Review of a minibinder against an archaeal HEPN domain-containing protein

The starting design was a 64-residue helical minibinder, modelled against a HEPN domain-containing protein from Archaea.

Starting design: MKEELYRLFRKFAKGRKPKNNDEYEKALFEFLKSLDPETQERLISAFGVPELLILFIQFIKEQQ

Target: MRNLEMARDYAQRAARCLREAQLALTEGDPPMAARRSQEALELAVKALLRALGIEYPRSYDVSDALLEHRGRLPQPIRGKVEDLARLVSDLAAVRGPAFYGYEREGIPASRAFTGSYAERVYRRVEEYVTEIKRLIDALPQED

Here is the predicted structure of the unmutated complex.
Amino acid sequence: MRNLEMARDYAQRAARCLREAQLALTEGDPPMAARRSQEALELAVKALLRALGIEYPRSYDVSDALLEHRGRLPQPIRGKVEDLARLVSDLAAVRGPAFYGYEREGIPASRAFTGSYAERVYRRVEEYVTEIKRLIDALPQED
Amino acid sequence: MKEELYRLFRKFAKGRKPKNNDEYEKALFEFLKSLDPETQERLISAFGVPELLILFIQFIKEQQ
């Protein structure tokens, strides 16, 4: 069952996380930018799935749900679903290291994460969040 | 620097067949530990760990 109210709220929260990621970039904090970008993407993807009535597991990484339900996804997301799923999975994997670094290896987050990586991640996530918000906003709303 | 990275990947990855993200990550850190400290630091500074992992996975999959 679709929950458009929850989906729209998640999409707004995703946009807020994206603004915080941009701030982290301007302040020279790449690991924080990557972390906020991950949060933005996770919320946006969950917003889309909820708007479409697609169940997903409690997880930072819902990439399998995207691939499993590819045929239900609207364009342009459907045509990009493999790229989106890969990004979702990649970012879920660095979510912890963005805060704690690679502790066993003794590599702090500030050394493990470069500005160029964080900026590329931010730009890719910004595009998806923008597209997903547009798709959700275009869905019929009950008056 | 990518050319140097891929040359080093090729020497290290010969015969290795990681199959999942945990195995890829373990193999990447084994690779980094196999390098002299100066080279290790140069690669981490240039790419970062997340990007090195992405490049390593892509390299391994292209070898198979």

The binder sat on a patch of target helices and loops, mainly through its helix 4. There, V49 lay against target Y102 and A112 and made a backbone-to-backbone hydrogen bond with A112. Binder P50 rested on target V94, F113 and Y117, and binder E51 formed a salt bridge with target R120. From helix 2, F29 leaned on target Y102 and E105, while E41 in helix 3 paired with target R111. Every structure and binding outcome here came from computation, not from experiment.

Each round tested one binder mutation on the baseline, meaning the best design up to that point.

1. Following S45→K, the binder was predicted to bind about as strongly as before. The serine in helix 3 only grazed target T114, and the longer, positively charged lysine did no more. The starting design remained the baseline.

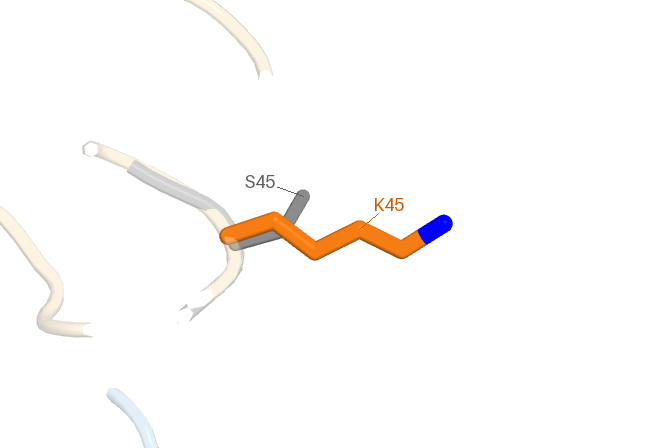
S45→K, with no target residue near enough to draw; close-ups show the old side chain in gray, the new one in orange and any target residues in blue. Throughout, dashed lines are the polar contacts of just the one model drawn; only those that persist from model to model count as bonds in the text.

2. S45→A: no real change in predicted binding. Alanine kept the faint contact with target T114, so the serine hydroxyl appeared dispensable. The salt bridge from binder E41 to target R111 dropped out at no evident cost. The mutation was not kept.

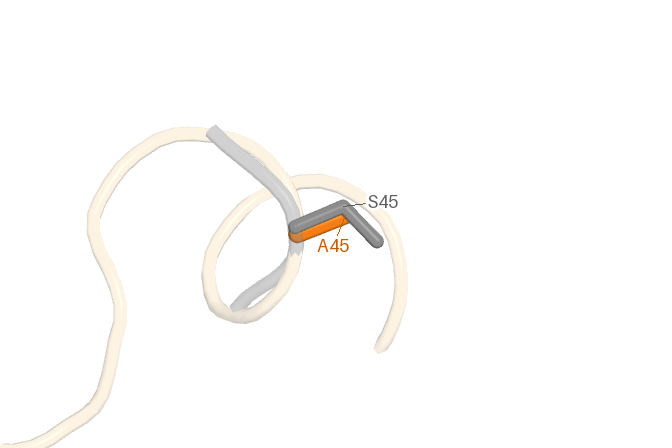
S45→A, with no target residue close enough to be shown.

3. In brief, the prediction for V49→T was far worse. Valine had fitted against target Y102 and A112, but with threonine the binder could not be placed reliably on the target. Threonine has nearly the same shape, with a hydroxyl replacing a methyl group, which suggested that this helix 4 site tolerated polarity poorly. Valine stayed.

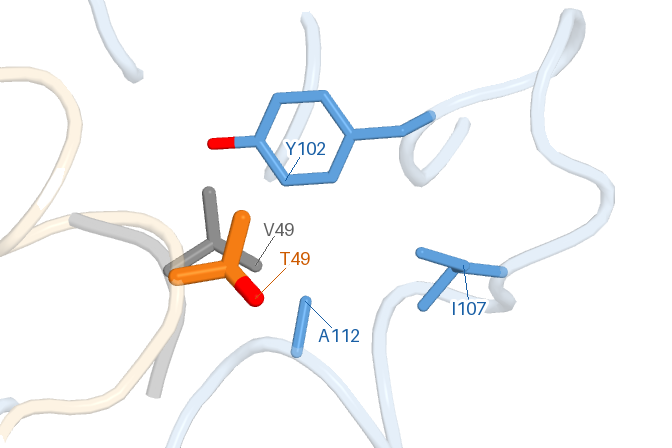
V49→T, with target Y102, I107 and A112.

4. As a variant of the baseline, I57→K was a stronger predicted binder. Isoleucine, farther along helix 4, had made no consistent contact with the target, whereas lysine reached target D90 and formed a salt bridge. Binder N21 also settled against target A93. Placing a long, positive side chain opposite an acidic residue probably accounted for the gain, and K57 entered the baseline.

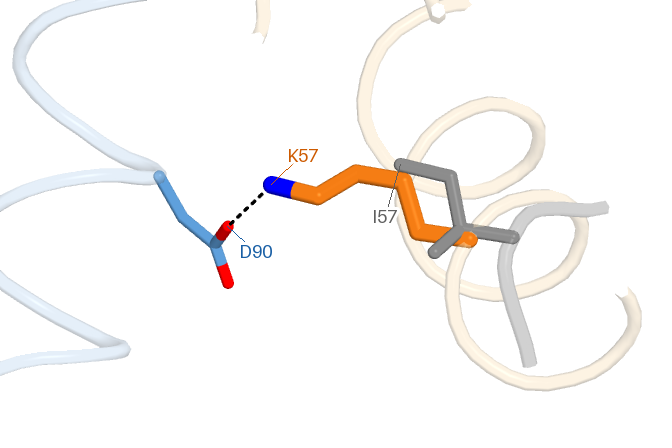
I57→K, with target D90.

5. Following V49→F, the binder was expected to bind far more weakly. Valine's fit against target Y102 and A112 again gave way to a complex too uncertain to interpret. Phenylalanine is nonpolar but much larger, so this round and round 3 together implied that the site needed a side chain both compact and hydrophobic. The mutation was dropped.

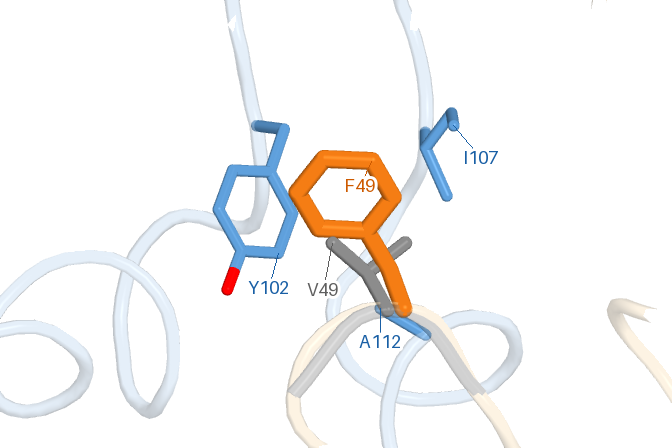
V49→F, with target Y102, I107 and A112.

6. F47→A: essentially unchanged binding in the model. Both residues merely brushed target T114 from helix 3. Removing a whole aromatic ring had little effect, which suggested that it had contributed little to the interface. The baseline kept F47.

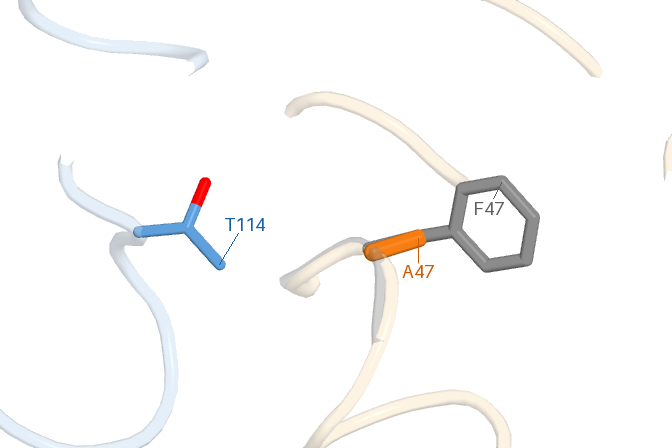
F47→A, with target T114.

7. In a word, the predicted effect of F29→W was neutral. Tryptophan in helix 2 covered target Y102, E105 and I107, just as phenylalanine did in the baseline, so the larger ring found no new partner. The bridge from binder E41 to target R111 was again lost without an apparent penalty. The baseline was unchanged.

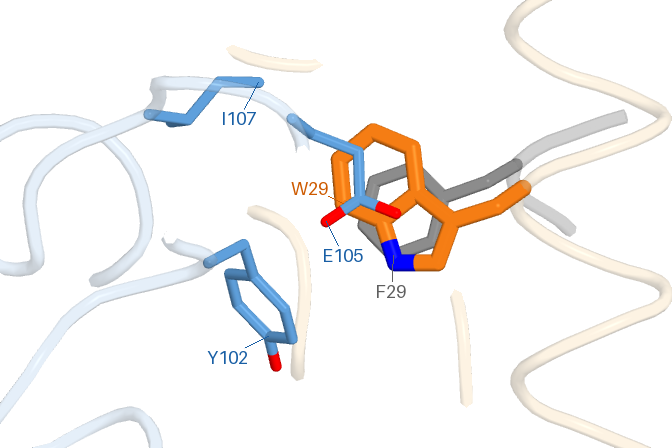
F29→W, with target Y102, E105 and I107.

8. The I54→N variant was modelled as about as effective a binder as the baseline. In helix 4, isoleucine and asparagine alike only skimmed target D90 and Y117, perhaps too loosely for polarity to matter. Binder N21 lost its contact with target A93, along with a hydrogen bond to target S89 that it made in the baseline. I54 was retained.

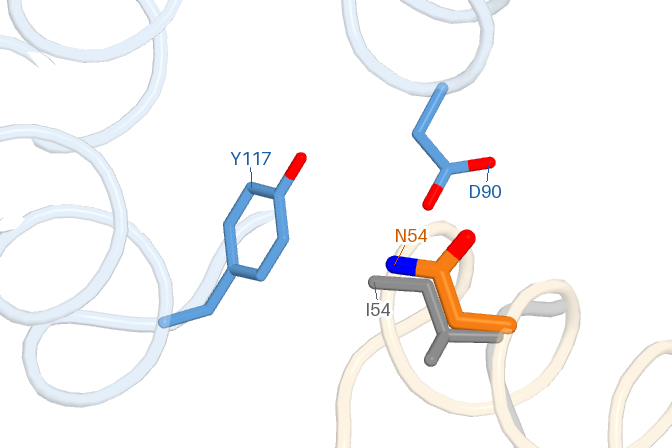
I54→N, with target D90 and Y117.

9. Following K57→R, predicted binding stayed about the same. Arginine preserved the salt bridge with target D90 and also lay against target R86, which put like charges close together. Binder K61 came near R86 too, and binder N21 let go of target S89 and A93. Either positive side chain seemed able to serve D90, with any benefit from the extra contact possibly offset by repulsion. Lysine stayed.

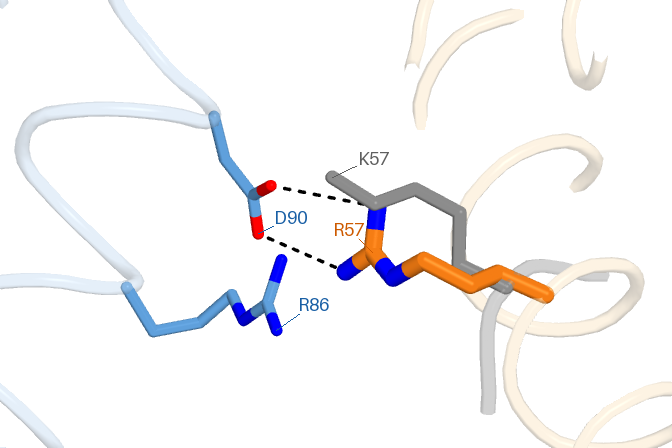
K57→R, with target R86 and D90.

10. G48→S: a far worse binder by prediction. Glycine, in the loop before helix 4, had made only glancing contact with target A112 and T114. Serine hydrogen-bonded to the backbone and side chain of T114 and touched target Y117, while binder N21 lost target S89 and A93. These contacts did not explain the drop, since the same N21 losses had been harmless in rounds 8 and 9. The loop may have needed a backbone shape that glycine adopts more easily than other residues. G48 was kept.

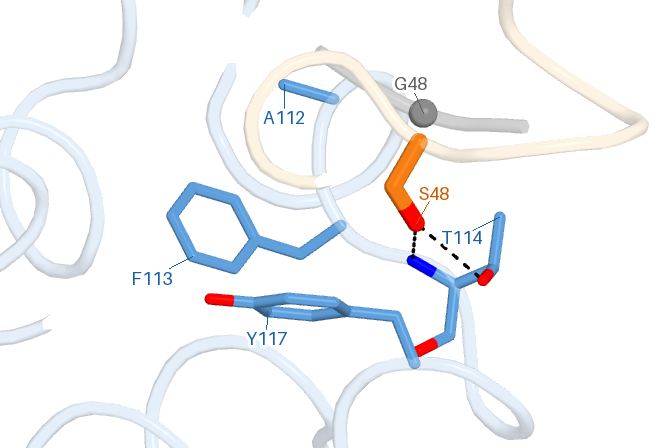
G48→S, with target A112, F113, T114 and Y117.

11. Summed up in a word, the prediction for P50→A was better. Alanine kept proline's contacts with target V94 and F113, gave up Y117, and made a backbone-to-backbone hydrogen bond with target A112. Proline has no amide hydrogen to donate, so freeing that backbone group was a likely source of the gain. Binder V49 also bonded to the backbone of target R111, and binder E51 moved against target Y117. The design improved even though binder N21 lost its bond to target S89 and binder K57 its bridge to target D90. A50 joined K57 in the baseline.

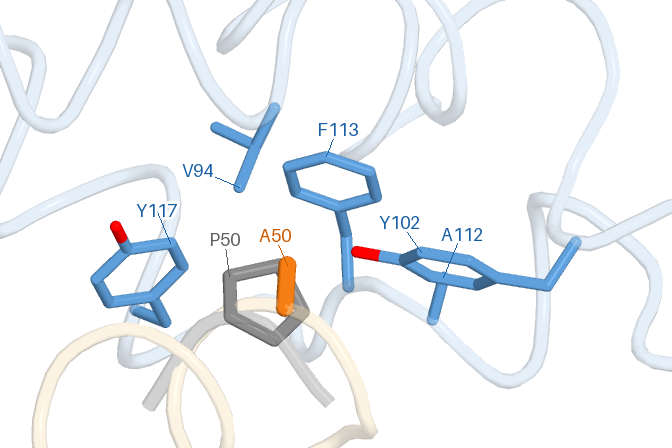
P50→A, with target V94, Y102, A112, F113 and Y117.

12. As a variant of the baseline, D22→P was predicted to bind about equally well. Aspartate in helix 2 had been just within reach of target R104, and proline made no lasting contact, so that pair of opposite charges had apparently been worth little. The bridge from binder K57 to target D90 reappeared without a net gain. The mutation was not carried forward.

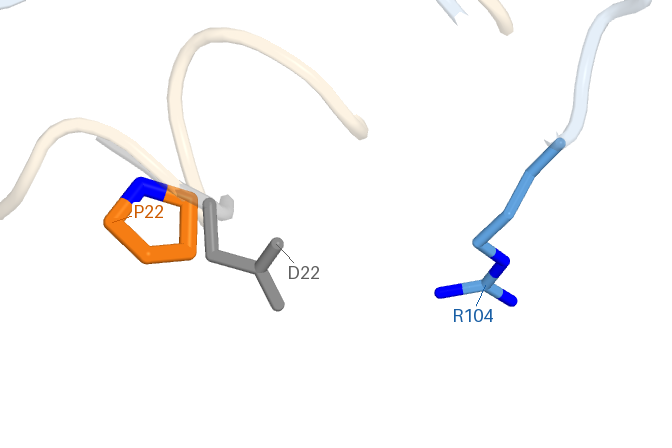
D22→P, with target R104.

13. Following F29→L, the binder was predicted to bind more strongly. Leucine held on to target Y102 and E105 but left I107, which binder V49 now contacted. Binder N21 hydrogen-bonded to the backbone and side chain of target S89, while V49 lost its backbone bond to target R111. Since tryptophan had brought no benefit, one reading was that a side chain smaller than either aromatic let the neighbouring residues seat better. L29 became part of the baseline.

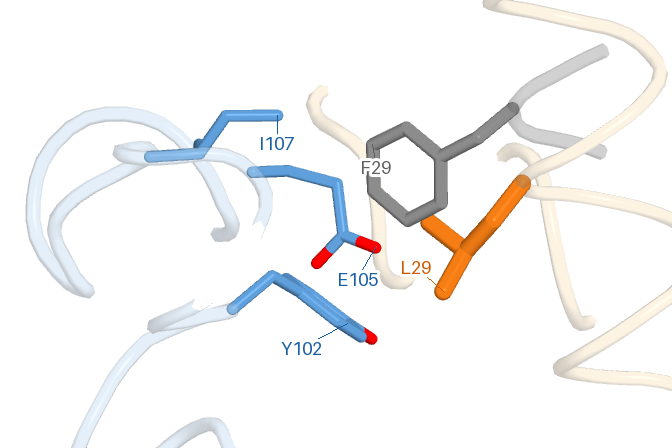
F29→L, with target Y102, E105 and I107.

14. Q58→H: no appreciable change in computed binding. Glutamine in helix 4 had no stable partner, whereas histidine lay against target R86 and D90 and hydrogen-bonded to D90. Binder I54 also met target V94. The contacts did not reveal why these additions brought no gain, and Q58 stayed.

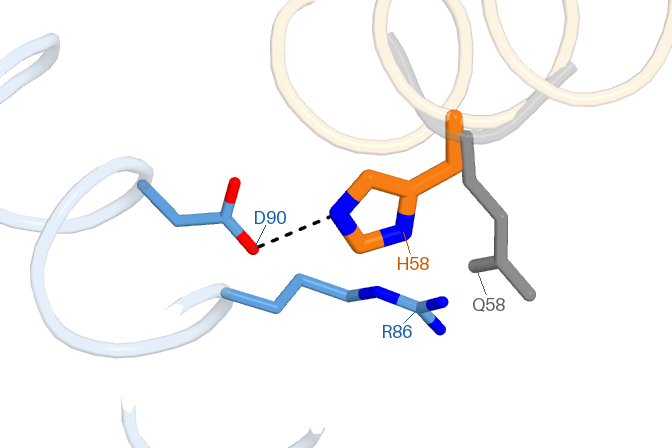
Q58→H, with target R86 and D90.

15. Put briefly, the prediction for A50→V was much worse. Valine retained alanine's backbone bond to target A112 and its contacts with V94 and F113, and also pressed against target Y102, A112 and Y117. Elsewhere, binder N21 lost its bond to the backbone of target S89, and binder K57 lost a hydrogen bond to the same residue. The branched side chain probably overfilled a tight site and shifted the binder, which would also fit alanine's advantage over proline. A50 was retained.

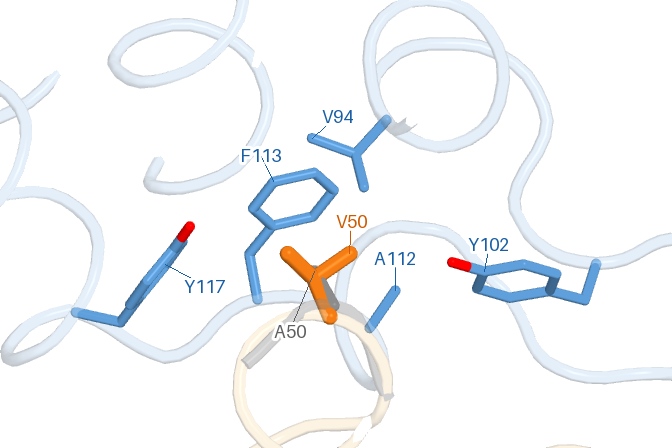
A50→V, with target V94, Y102, A112, F113 and Y117.

16. The F9→I variant was expected to be about as good a binder as the baseline. Neither residue made regular contact with the target from helix 1, so this exchange of hydrophobic side chains had no obvious route to affect the interface. It was not adopted.

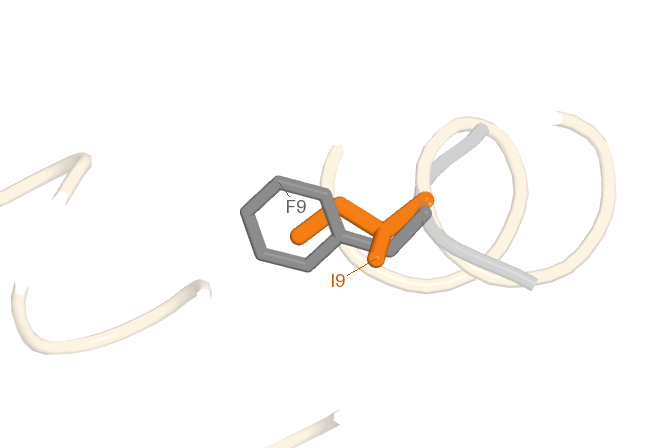
F9→I, with no target residue near enough to draw.

17. Following L43→F, modelled binding was much as before. This helix 3 position did not engage the target with either leucine or the larger phenylalanine, and no contacts changed elsewhere. The baseline kept L43.

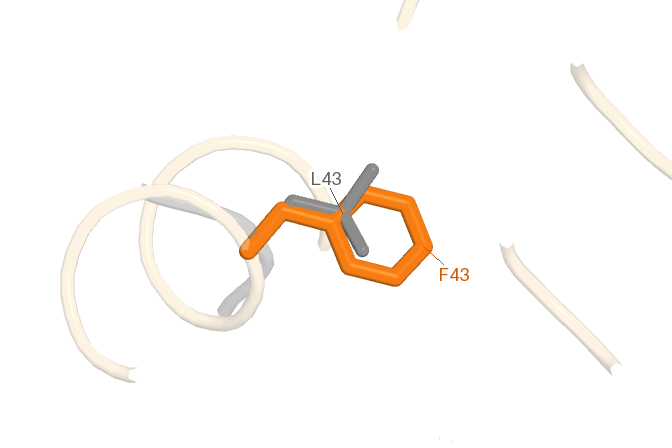
L43→F, with no target residue close enough to appear.

18. E51→Y: a worse binder in the prediction. Glutamate had rested against target Y117 and formed a salt bridge with target R120. Tyrosine touched both, and binder A50 gained contact with Y117, but the charge pair was gone. Aromatic contact was apparently no substitute for a negative charge facing the arginine. E51 stayed.

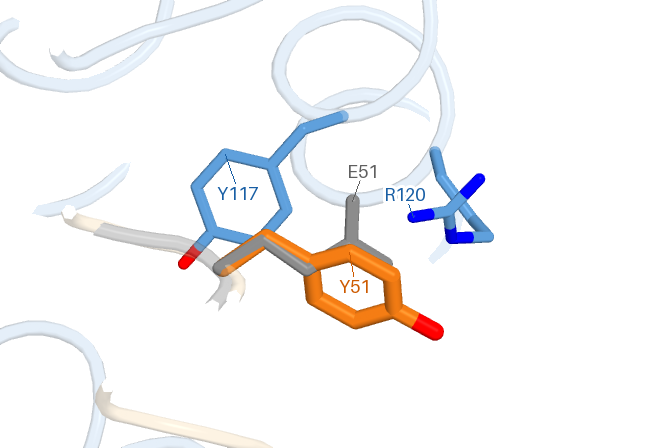
E51→Y, with target Y117 and R120.

19. In a word, the predicted outcome of K57→T was worse. In this baseline, lysine hydrogen-bonded to target S89 and bridged to target D90, while the short, uncharged threonine held neither. Binder N21 also came away from target S89 and A93. New contacts from binder I44 and the V49 backbone to target R111, and from binder I54 to target V94, did not compensate. With lysine and arginine ahead of isoleucine and threonine, the position appeared to reward reach and positive charge. K57 was kept.

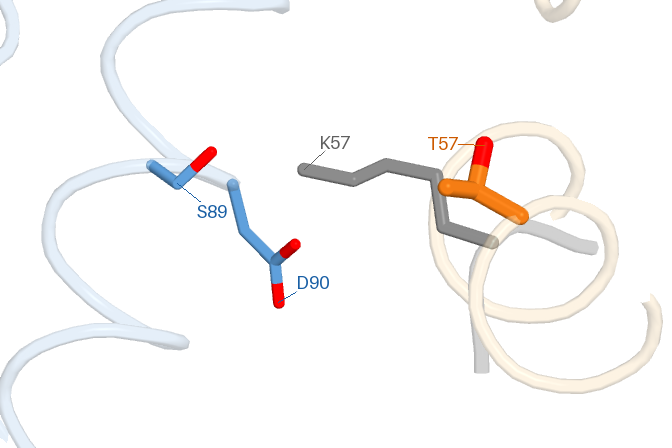
K57→T, with target S89 and D90.

The best design was the baseline set in round 13, carrying F29→L, P50→A and I57→K. It was predicted to bind far better than the starting design, and its interface was modelled with confidence.

Final design: MKEELYRLFRKFAKGRKPKNNDEYEKALLEFLKSLDPETQERLISAFGVAELLILFKQFIKEQQ

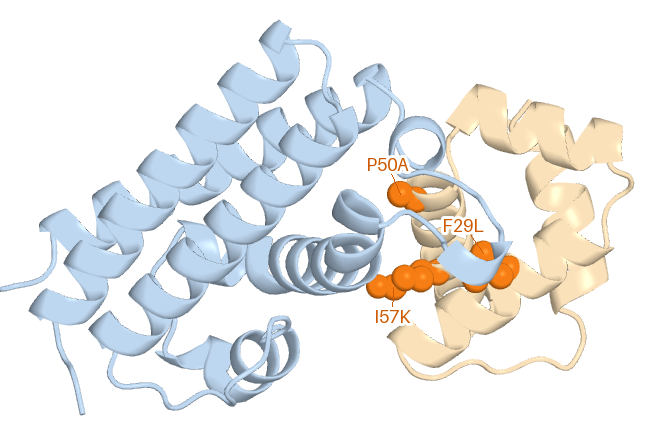
The whole final complex, with the target in pale blue, the binder in pale orange and the mutated side chains L29, A50 and K57 as orange spheres.

The predictions favored a close fit where the binder's loop entered helix 4. That meant glycine at 48, a compact hydrophobic valine at 49 against target Y102, I107 and A112, and a small alanine at 50 against target V94 and F113. The backbones of binder V49 and A50 both hydrogen-bonded to target A112. The largest predicted losses came from adding a side chain at 48, polarity or bulk at 49, and branching at 50, even where the model showed extra contacts.

Around that core, the predictions favored complementary charges: an acidic residue at binder position 51 for target R120, and a long, positive one at 57 for target D90. Uncharged replacements fared worse at both. At binder position 29, leucine suited target Y102 and E105 better than either aromatic residue did.

The final interface also included binder N21 against target S89 and A93, E25 against target Y102, E41 against target R111 and I54 against target D90. These were less clearly needed, since the N21 and E41 contacts came and went in neutral rounds, I54 tolerated asparagine, and E25 was never varied. The mutations tried at binder positions 9, 22, 43, 45, 47 and 58 left predicted binding about where it was.